Varying a nanobody against a Chloroflexota protein

The target was a pyridoxamine 5'-phosphate oxidase N-terminal domain-containing protein from a Chloroflexota bacterium, possibly just one domain of it.

Target sequence: MGEGRGLVHARLSPKEKRYLDRVRVCRIGTADRRGRPHVAPLCHAFDARSRTAYVATDGRTARNLRRRRTATLECDDYFEDWGRLRGIVAEVRARIVRRGPELDRAVQLLKKKFKQYRDYEFDDAIALRIKRVTSWGL

Its binding site lay mostly on loops, including a stretch rich in acidic and aromatic residues, with smaller contributions from helices and a strand. The binder was a 118-residue nanobody.

Starting sequence: EVQLVESGGGVVQPGGSLRLSCAASGFTGAIVPMYWYRQAAGIERELIATITASGGANYVDSVKGRFTISRDNSENTMYLQMNSLRAEDTGLYYCARSNIALPGLDYWGQGTLVTVSS

A model of the two together, with the target as the first chain:
Amino acid sequence: MGEGRGLVHARLSPKEKRYLDRVRVCRIGTADRRGRPHVAPLCHAFDARSRTAYVATDGRTARNLRRRRTATLECDDYFEDWGRLRGIVAEVRARIVRRGPELDRAVQLLKKKFKQYRDYEFDDAIALRIKRVTSWGL
Amino acid sequence: EVQLVESGGGVVQPGGSLRLSCAASGFTGAIVPMYWYRQAAGIERELIATITASGGANYVDSVKGRFTISRDNSENTMYLQMNSLRAEDTGLYYCARSNIALPGLDYWGQGTLVTVSS
Repeated sequence: MGEGRGLVHARLSPKEKRYLDRVRVCRIGTADRRGRPHVAPLCHAFDARSRTAYVATDGRTARNLRRRRTATLECDDYFEDWGRLRGIVAEVRARIVRRGPELDRAVQLLKKKFKQYRDYEFDDAIALRIKRVTSWGL
Repeated sequence: EVQLVESGGGVVQPGGSLRLSCAASGFTGAIVPMYWYRQAAGIERELIATITASGGANYVDSVKGRFTISRDNSENTMYLQMNSLRAEDTGLYYCARSNIALPGLDYWGQGTLVTVSS
């Protein structure tokens, strides 16, 4: 078991935490029960204390996550100066968050980060617990 | 799988009324802002009315007092009641709905034509 236990609960560096907190639009990769991939953009709000990215989504992404909770979150920035390229790929595990204190907190975080969510009413959210990451240029 | 379908457009005389509908299907997880836009020939699409999840409405000055946006969340339908129609109201009317995952990337209907002429 030794040092290998870190693979289940990878630590995020301070730079990775700041990046997840500040980056705006990311992509989520999901799969249906047959393994067919689906990729979609989304907005997330990061809670560093719980290493969780909260998102709201519907359609194919939501349907896939209800069936298979493992997914990949990818965030990056493009610059014409490629020496400035940066990003993060995170393996995540999804959990549906319904009415209650956690939903209230998720909604608060989303509305704080994105003014566009101010006038939304959420029935649920998805908690994406970050398991492992790979980052570059942070 | 997600769809917005406008209906209720037609030809009407100045001073007349029309009621547009926008039926939404395939959406889950939230009640989100919805919008009416219009586009006259040769002009950019113009936002004319918004409605929040709680029913709060906002209008551009050119339609304020004449148009009323409303929604029925149990039927997933938004409406635009248009009264005192004028020739300049002629155009293609689109409904739009906020994307829950990426606000600012809206879903759009195909439009319904309103013609105000004598």

At the start, the nanobody's CDR1 and CDR2 loops ran along target residues Asp119 to Asp123, while CDR3 reached target Pro41 to Cys43, Ala56 to Asp58, Tyr117 and Tyr120. Numbering is sequential along each chain and follows no antibody scheme.

Each mutant was made from the baseline, the best binder so far, and compared with it. All structures and binding changes were computed predictions, not measurements.

1. With isoleucine 31 changed to histidine, the predicted affinity stayed about where it was. Both residues hydrogen-bonded to target Glu121 backbone to backbone, which requires no particular side chain. Binder Ala53 lost its backbone bond to target Asp119, and the baseline stood.

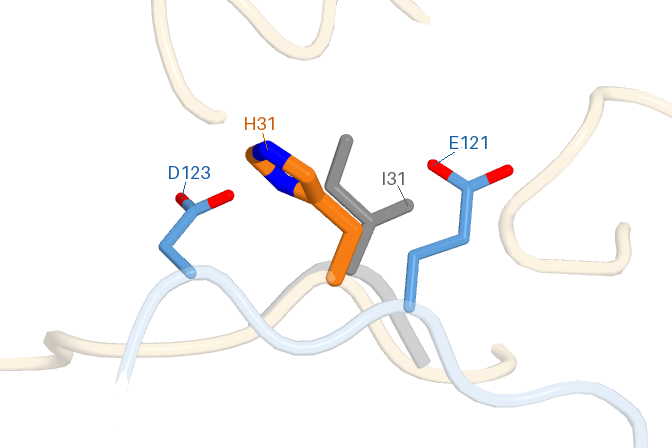
Isoleucine 31 to histidine, with the old side chain gray, the new one orange, and target Glu121 and Asp123 blue. Dashes in these pictures mark polar contacts in a single prediction; the text goes by what most predictions agree on, which may be fewer bonds.

2. The modeled complex suggested that isoleucine 31 to arginine plus alanine 101 to serine left binding essentially unchanged. Arg31 added salt bridges to target Glu121 and Asp123, and Ser101 added hydrogen bonds to target Ala56 and Thr57. These may only have repaid the cost of stripping water from polar groups. Neither substitution was kept.

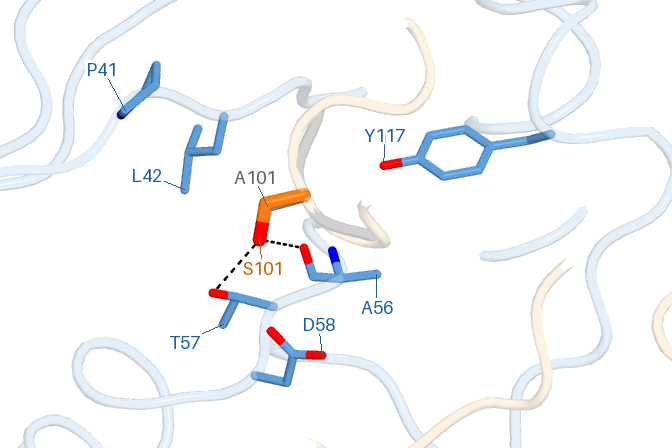
Alanine 101 to serine, with target residues including Leu42, Ala56 and Thr57.

3. The predicted consequence of alanine 53 to proline was stronger binding. Proline has no backbone NH, and this CDR2 position traded its hydrogen bond to target Asp119 for packing against that residue, while still touching target Glu121. The ring may have steadied the loop in a suitable shape. Binder Leu102 also gained contact with target Leu42, and Pro53 entered the baseline.

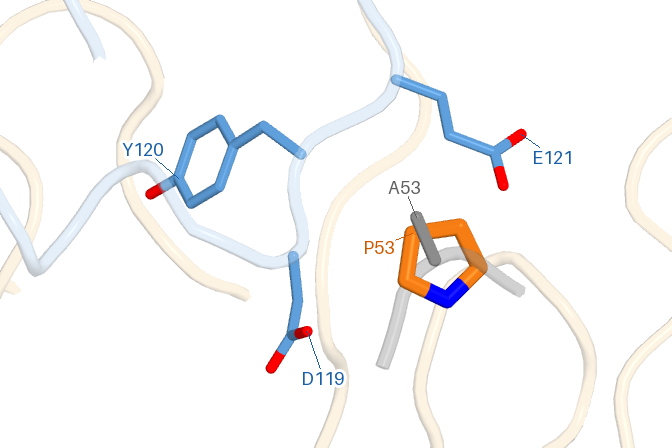
Alanine 53 to proline beside target Asp119, Tyr120 and Glu121.

4. For phenylalanine 27 to valine, the computed binding verdict was neutral. The CDR1 phenylalanine had only grazed target Asp58, and valine made no lasting contact, so there was apparently little to lose. Phe27 stayed.

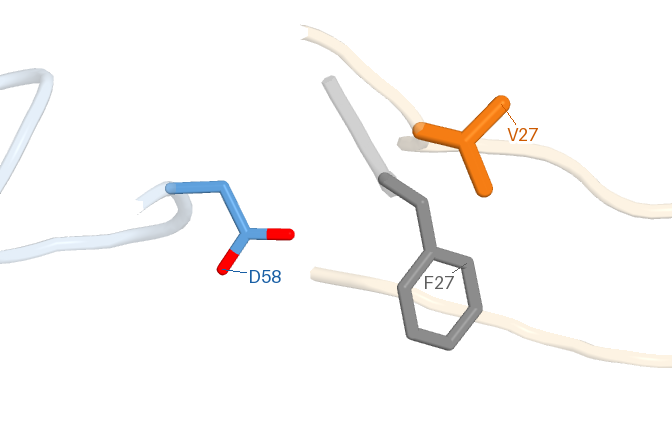
Phenylalanine 27 to valine near target Asp58.

5. Asparagine 99 to phenylalanine, together with proline 103 to valine, was predicted to weaken binding. Position 99 kept its backbone hydrogen bond to target Tyr120. Val103 still touched target Gln116 and Tyr117 and reached Phe114, but lost proline's contacts with target Cys43 and Tyr120. That made valine the likelier cause, although the pair could not establish it. Both were dropped.

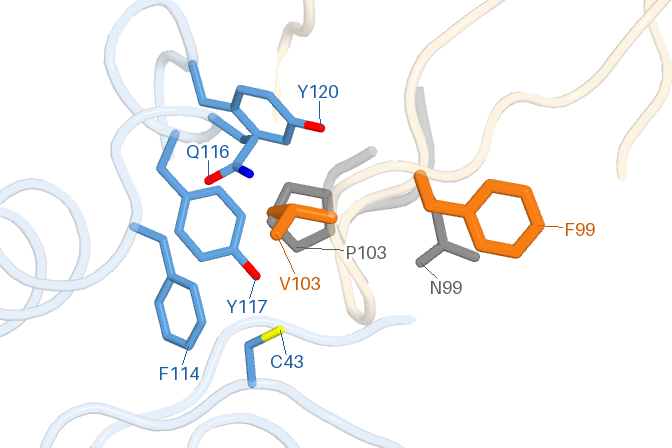
Proline 103 to valine and asparagine 99 to phenylalanine, with target Cys43, Phe114, Gln116, Tyr117 and Tyr120.

6. After threonine 28 to serine and isoleucine 100 to tryptophan, expected binding was sharply reduced. Thr28 had only brushed the target, whereas Ile100 had nestled against target Ala56, Thr57 and Asp58. The mutant could not be placed reliably, leaving no new contacts to interpret. Tryptophan was plausibly too bulky, though its effect was not isolated, and the pair was discarded.

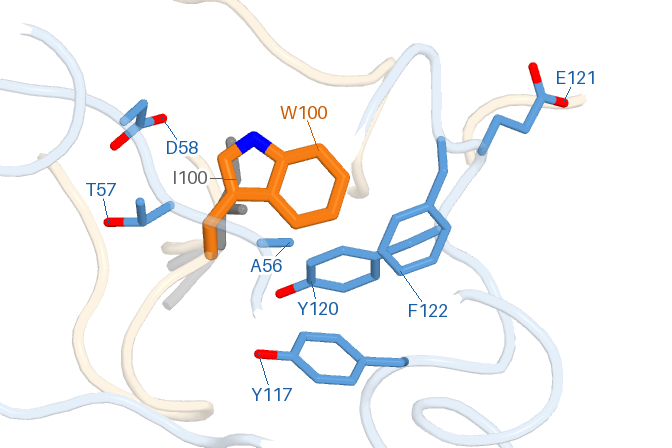
Isoleucine 100 to tryptophan, with target residues including Ala56, Thr57, Asp58 and Tyr117.

7. With alanine 101 changed to glutamate, the predicted affinity fell. Glutamate preserved the packing against target Leu42 and Thr57 and the backbone bond to Cys43, and even added a hydrogen bond to Thr57. Since serine had been tolerated here within a pair, the likely trouble was a longer, negatively charged side chain near target Asp58. Ala101 remained.

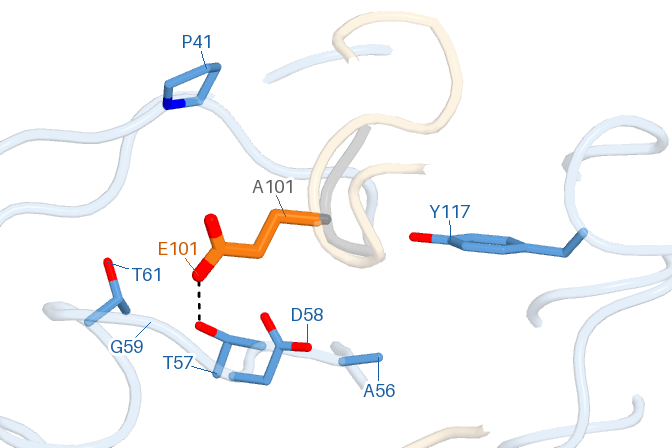
Alanine 101 to glutamate, with target residues including Ala56, Thr57 and Asp58.

8. The modeled complex suggested that asparagine 99 to glutamine tightened binding. Either residue made the same backbone hydrogen bond to target Tyr120, and binder Leu102 actually lost its contact with target Leu42, so the contacts did not explain the gain. Gln99 joined Pro53 in the baseline.

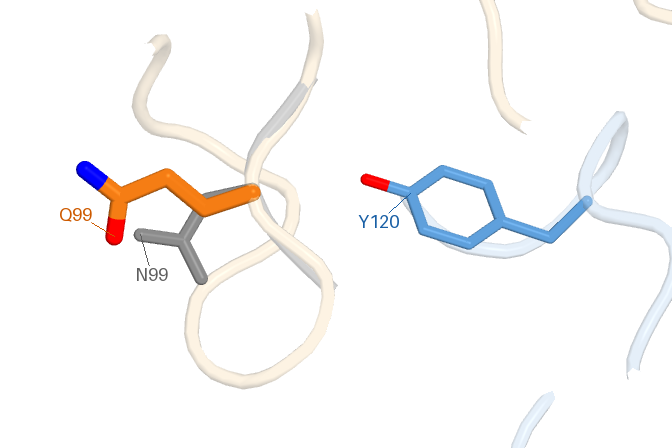
Asparagine 99 to glutamine beside target Tyr120.

9. The predicted consequence of isoleucine 100 to valine plus proline 103 to tryptophan was much weaker binding. Valine retained isoleucine's contacts, but tryptophan exchanged proline's place against target Cys43, Gln116, Tyr117 and Tyr120 for contact with Pro41. Binder Ala101 also came away from target Leu42, Cys43 and Thr57, suggesting that CDR3 had been displaced. Neither substitution was retained.

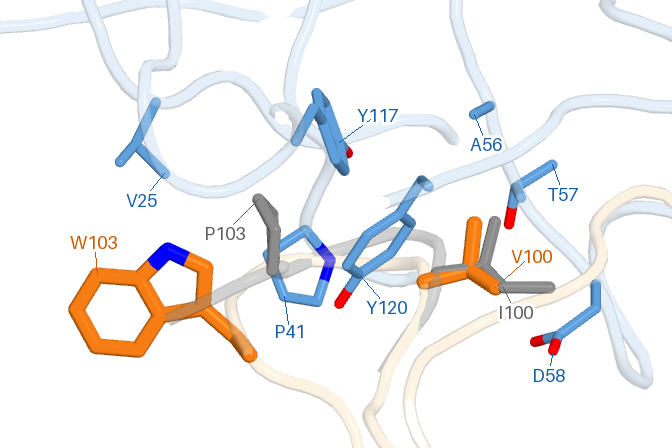
Isoleucine 100 to valine and proline 103 to tryptophan, with target residues including Pro41, Thr57 and Tyr117.

10. For valine 32 to isoleucine, the computed binding verdict was unfavorable. Both side chains leaned on target Tyr120, but binder Ser98 lost its packing against that tyrosine, while binder Pro33 gained contact with target Asp119. The extra carbon may have disturbed a close fit shared by CDR1 and CDR3. Val32 stayed.

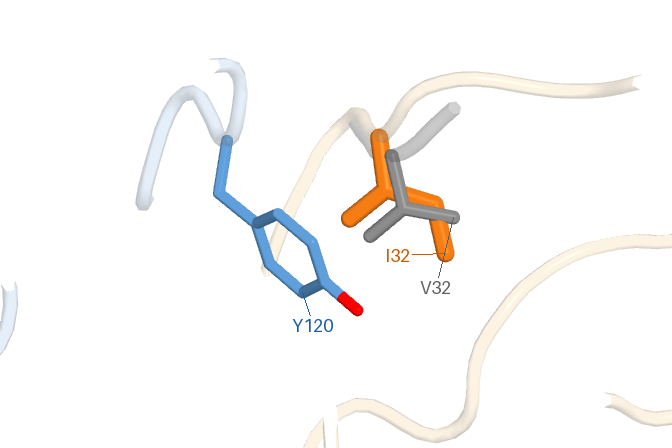
Valine 32 to isoleucine beside target Tyr120.

11. Alanine 30 to glycine was predicted to leave binding about the same. Without its methyl group, the position went from resting on target Phe122 to skimming the surface. Meanwhile, binder Ser98 gained a hydrogen bond to target Tyr120, and binder Ile100 gained packing against target Tyr120 and Phe122, perhaps compensating. The baseline kept Ala30.

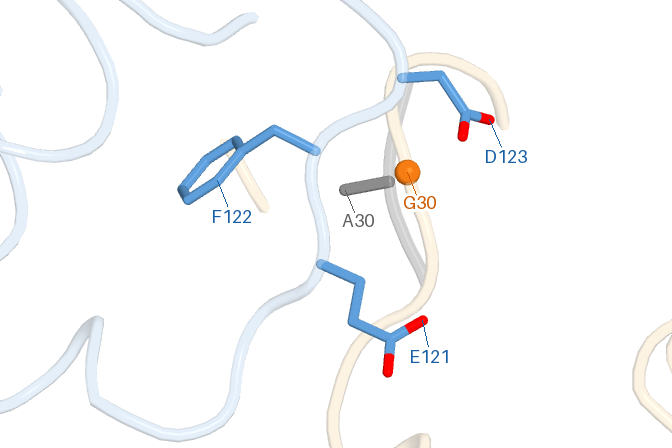
Alanine 30 to glycine, with target Glu121, Phe122 and Asp123.

12. After proline 103 to tryptophan alone, expected binding was greatly reduced. Tryptophan lost proline's contacts and found no stable replacement, and binder Ala101 again let go of target Leu42, Cys43 and Thr57. A new salt bridge from binder Arg97 to target Asp58 did not rescue it. This substitution was therefore sufficient for a loss like that of mutant 9, and Pro103 remained.

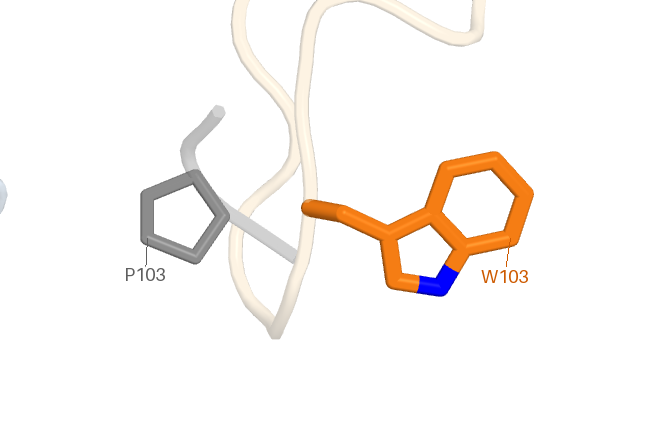
Proline 103 to tryptophan, with the old binder superimposed on the new pose.

13. With glutamine 99 changed to leucine and aspartate 106 to leucine, the predicted affinity rose. Position 99 kept its backbone bond to target Tyr120, and position 106 had no persistent target contact before or after, so the contacts offered no explanation. Removing a negative charge might have suited this acidic site, but neither substitution could be credited alone. Both entered the baseline.

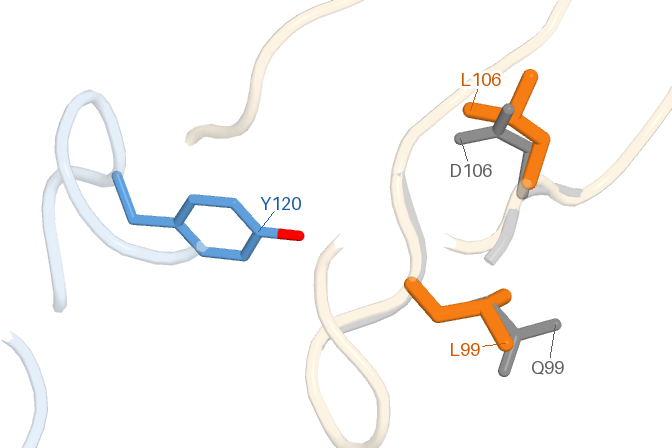
Glutamine 99 to leucine and aspartate 106 to leucine, with target Tyr120.

14. The modeled complex suggested that leucine 99 to tyrosine made no real difference to binding. Like every residue tried there, tyrosine reached target Tyr120 through a backbone hydrogen bond. This tolerance of an aromatic ring added to the suspicion that valine had caused the loss in mutant 5. Leu99 stayed.

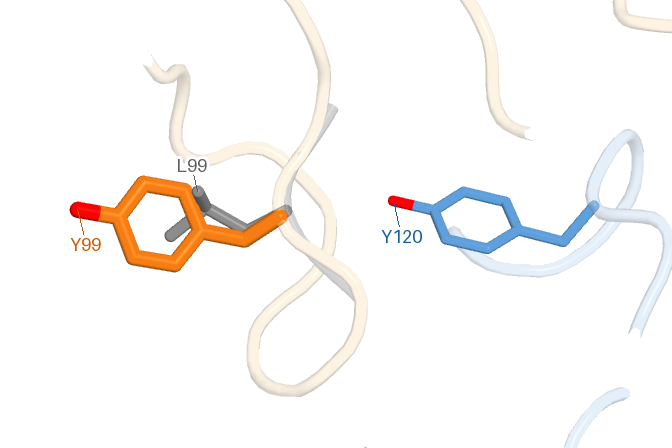
Leucine 99 to tyrosine beside target Tyr120.

15. The predicted consequence of isoleucine 100 to proline was far weaker binding. Proline still touched target Ala56 and Asp58 but lost Thr57, and binder Glu1 lost its salt bridge to target Arg63. New bonds formed from binder Arg97 to target Asp58 and from binder Ala101 to target Ala56, suggesting a shifted loop that fitted less well. Ile100 was retained.

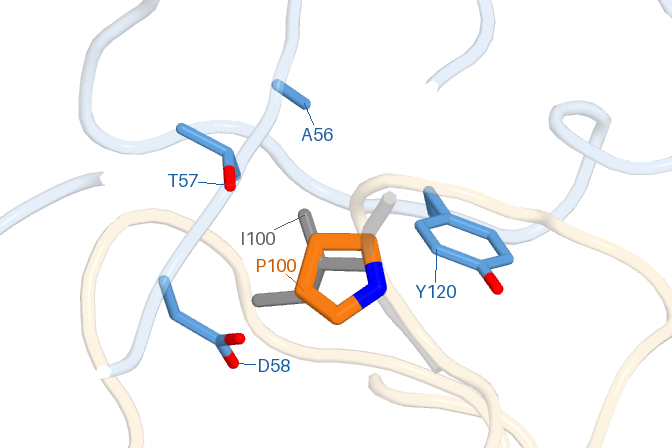
Isoleucine 100 to proline, with target Ala56, Thr57, Asp58 and Tyr120.

16. For isoleucine 31 to histidine, now on the updated baseline, the computed binding verdict was again neutral. The backbone bond to target Glu121 persisted, consistent with a position that contributed mainly through its main chain. Ile31 stayed.

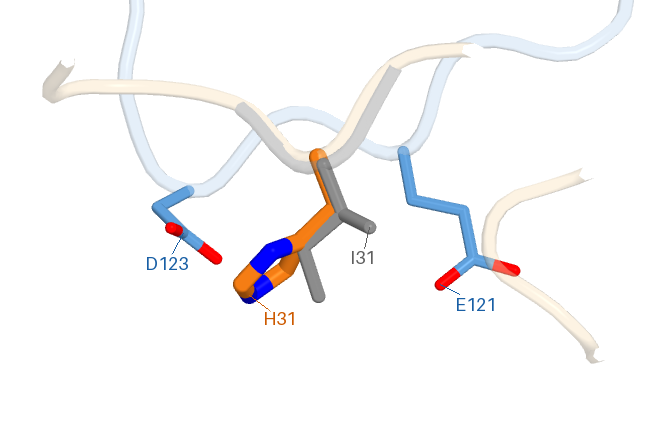
Isoleucine 31 to histidine beside target Glu121 and Asp123.

17. Glycine 29 to glutamine was predicted to weaken binding severely. The backbone bond to target Asp123 survived, so the contacts did not account for the loss. Glycine fits tight spaces and adopts backbone angles that other residues resist, and either property could have mattered. The substitution was dropped.

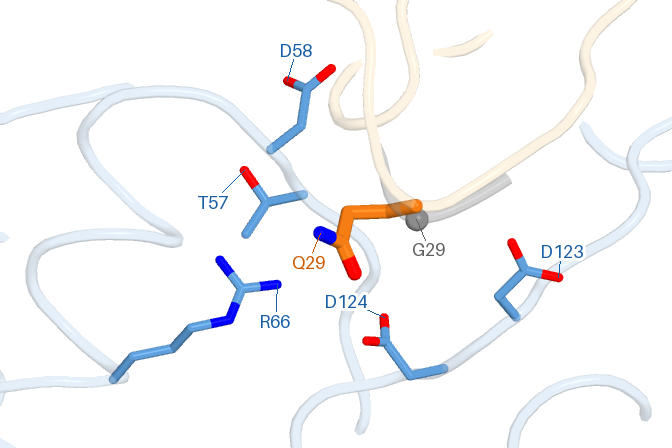
Glycine 29 to glutamine, with target Thr57, Asp58, Arg66, Asp123 and Asp124.

The best design overall was mutant 13, which was predicted to bind far better than the start. Its net substitutions were alanine 53 to proline, asparagine 99 to leucine and aspartate 106 to leucine, and its interface was modeled with confidence.

Final sequence: EVQLVESGGGVVQPGGSLRLSCAASGFTGAIVPMYWYRQAAGIERELIATITPSGGANYVDSVKGRFTISRDNSENTMYLQMNSLRAEDTGLYYCARSLIALPGLLYWGQGTLVTVSS

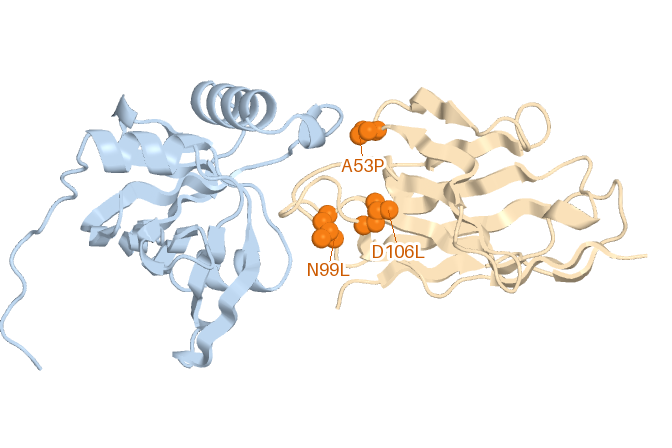
The final complex, with the target pale blue, the binder pale orange and side chains that differ from the start as orange spheres.

For this target, the predictions favored a closely fitted, nonpolar CDR3 tip. Binder Ile100 lay against target Ala56 to Asp58, the small Ala101 bonded to the backbone of target Cys43, Leu102 covered target Val25, Pro41 and Leu42, and the compact Pro103 met target Cys43, Gln116, Tyr117 and Tyr120. Proline at 100, glutamate at 101 and tryptophan at 103 were each disfavored, as were pairs containing tryptophan at 100 or valine at 103.

Along the target's Asp119 to Asp123 loop, the predictions favored backbone pairing with CDR1, with glycine at binder position 29, valine over isoleucine at 32, and proline at 53 in CDR2. Positions 31 and 99 accepted varied side chains, and leucines at 99 and 106 helped as a pair. Mutants that added salt bridges or side-chain hydrogen bonds brought no predicted gain, so preserving shape and backbone contacts appeared to matter more than adding polar ones.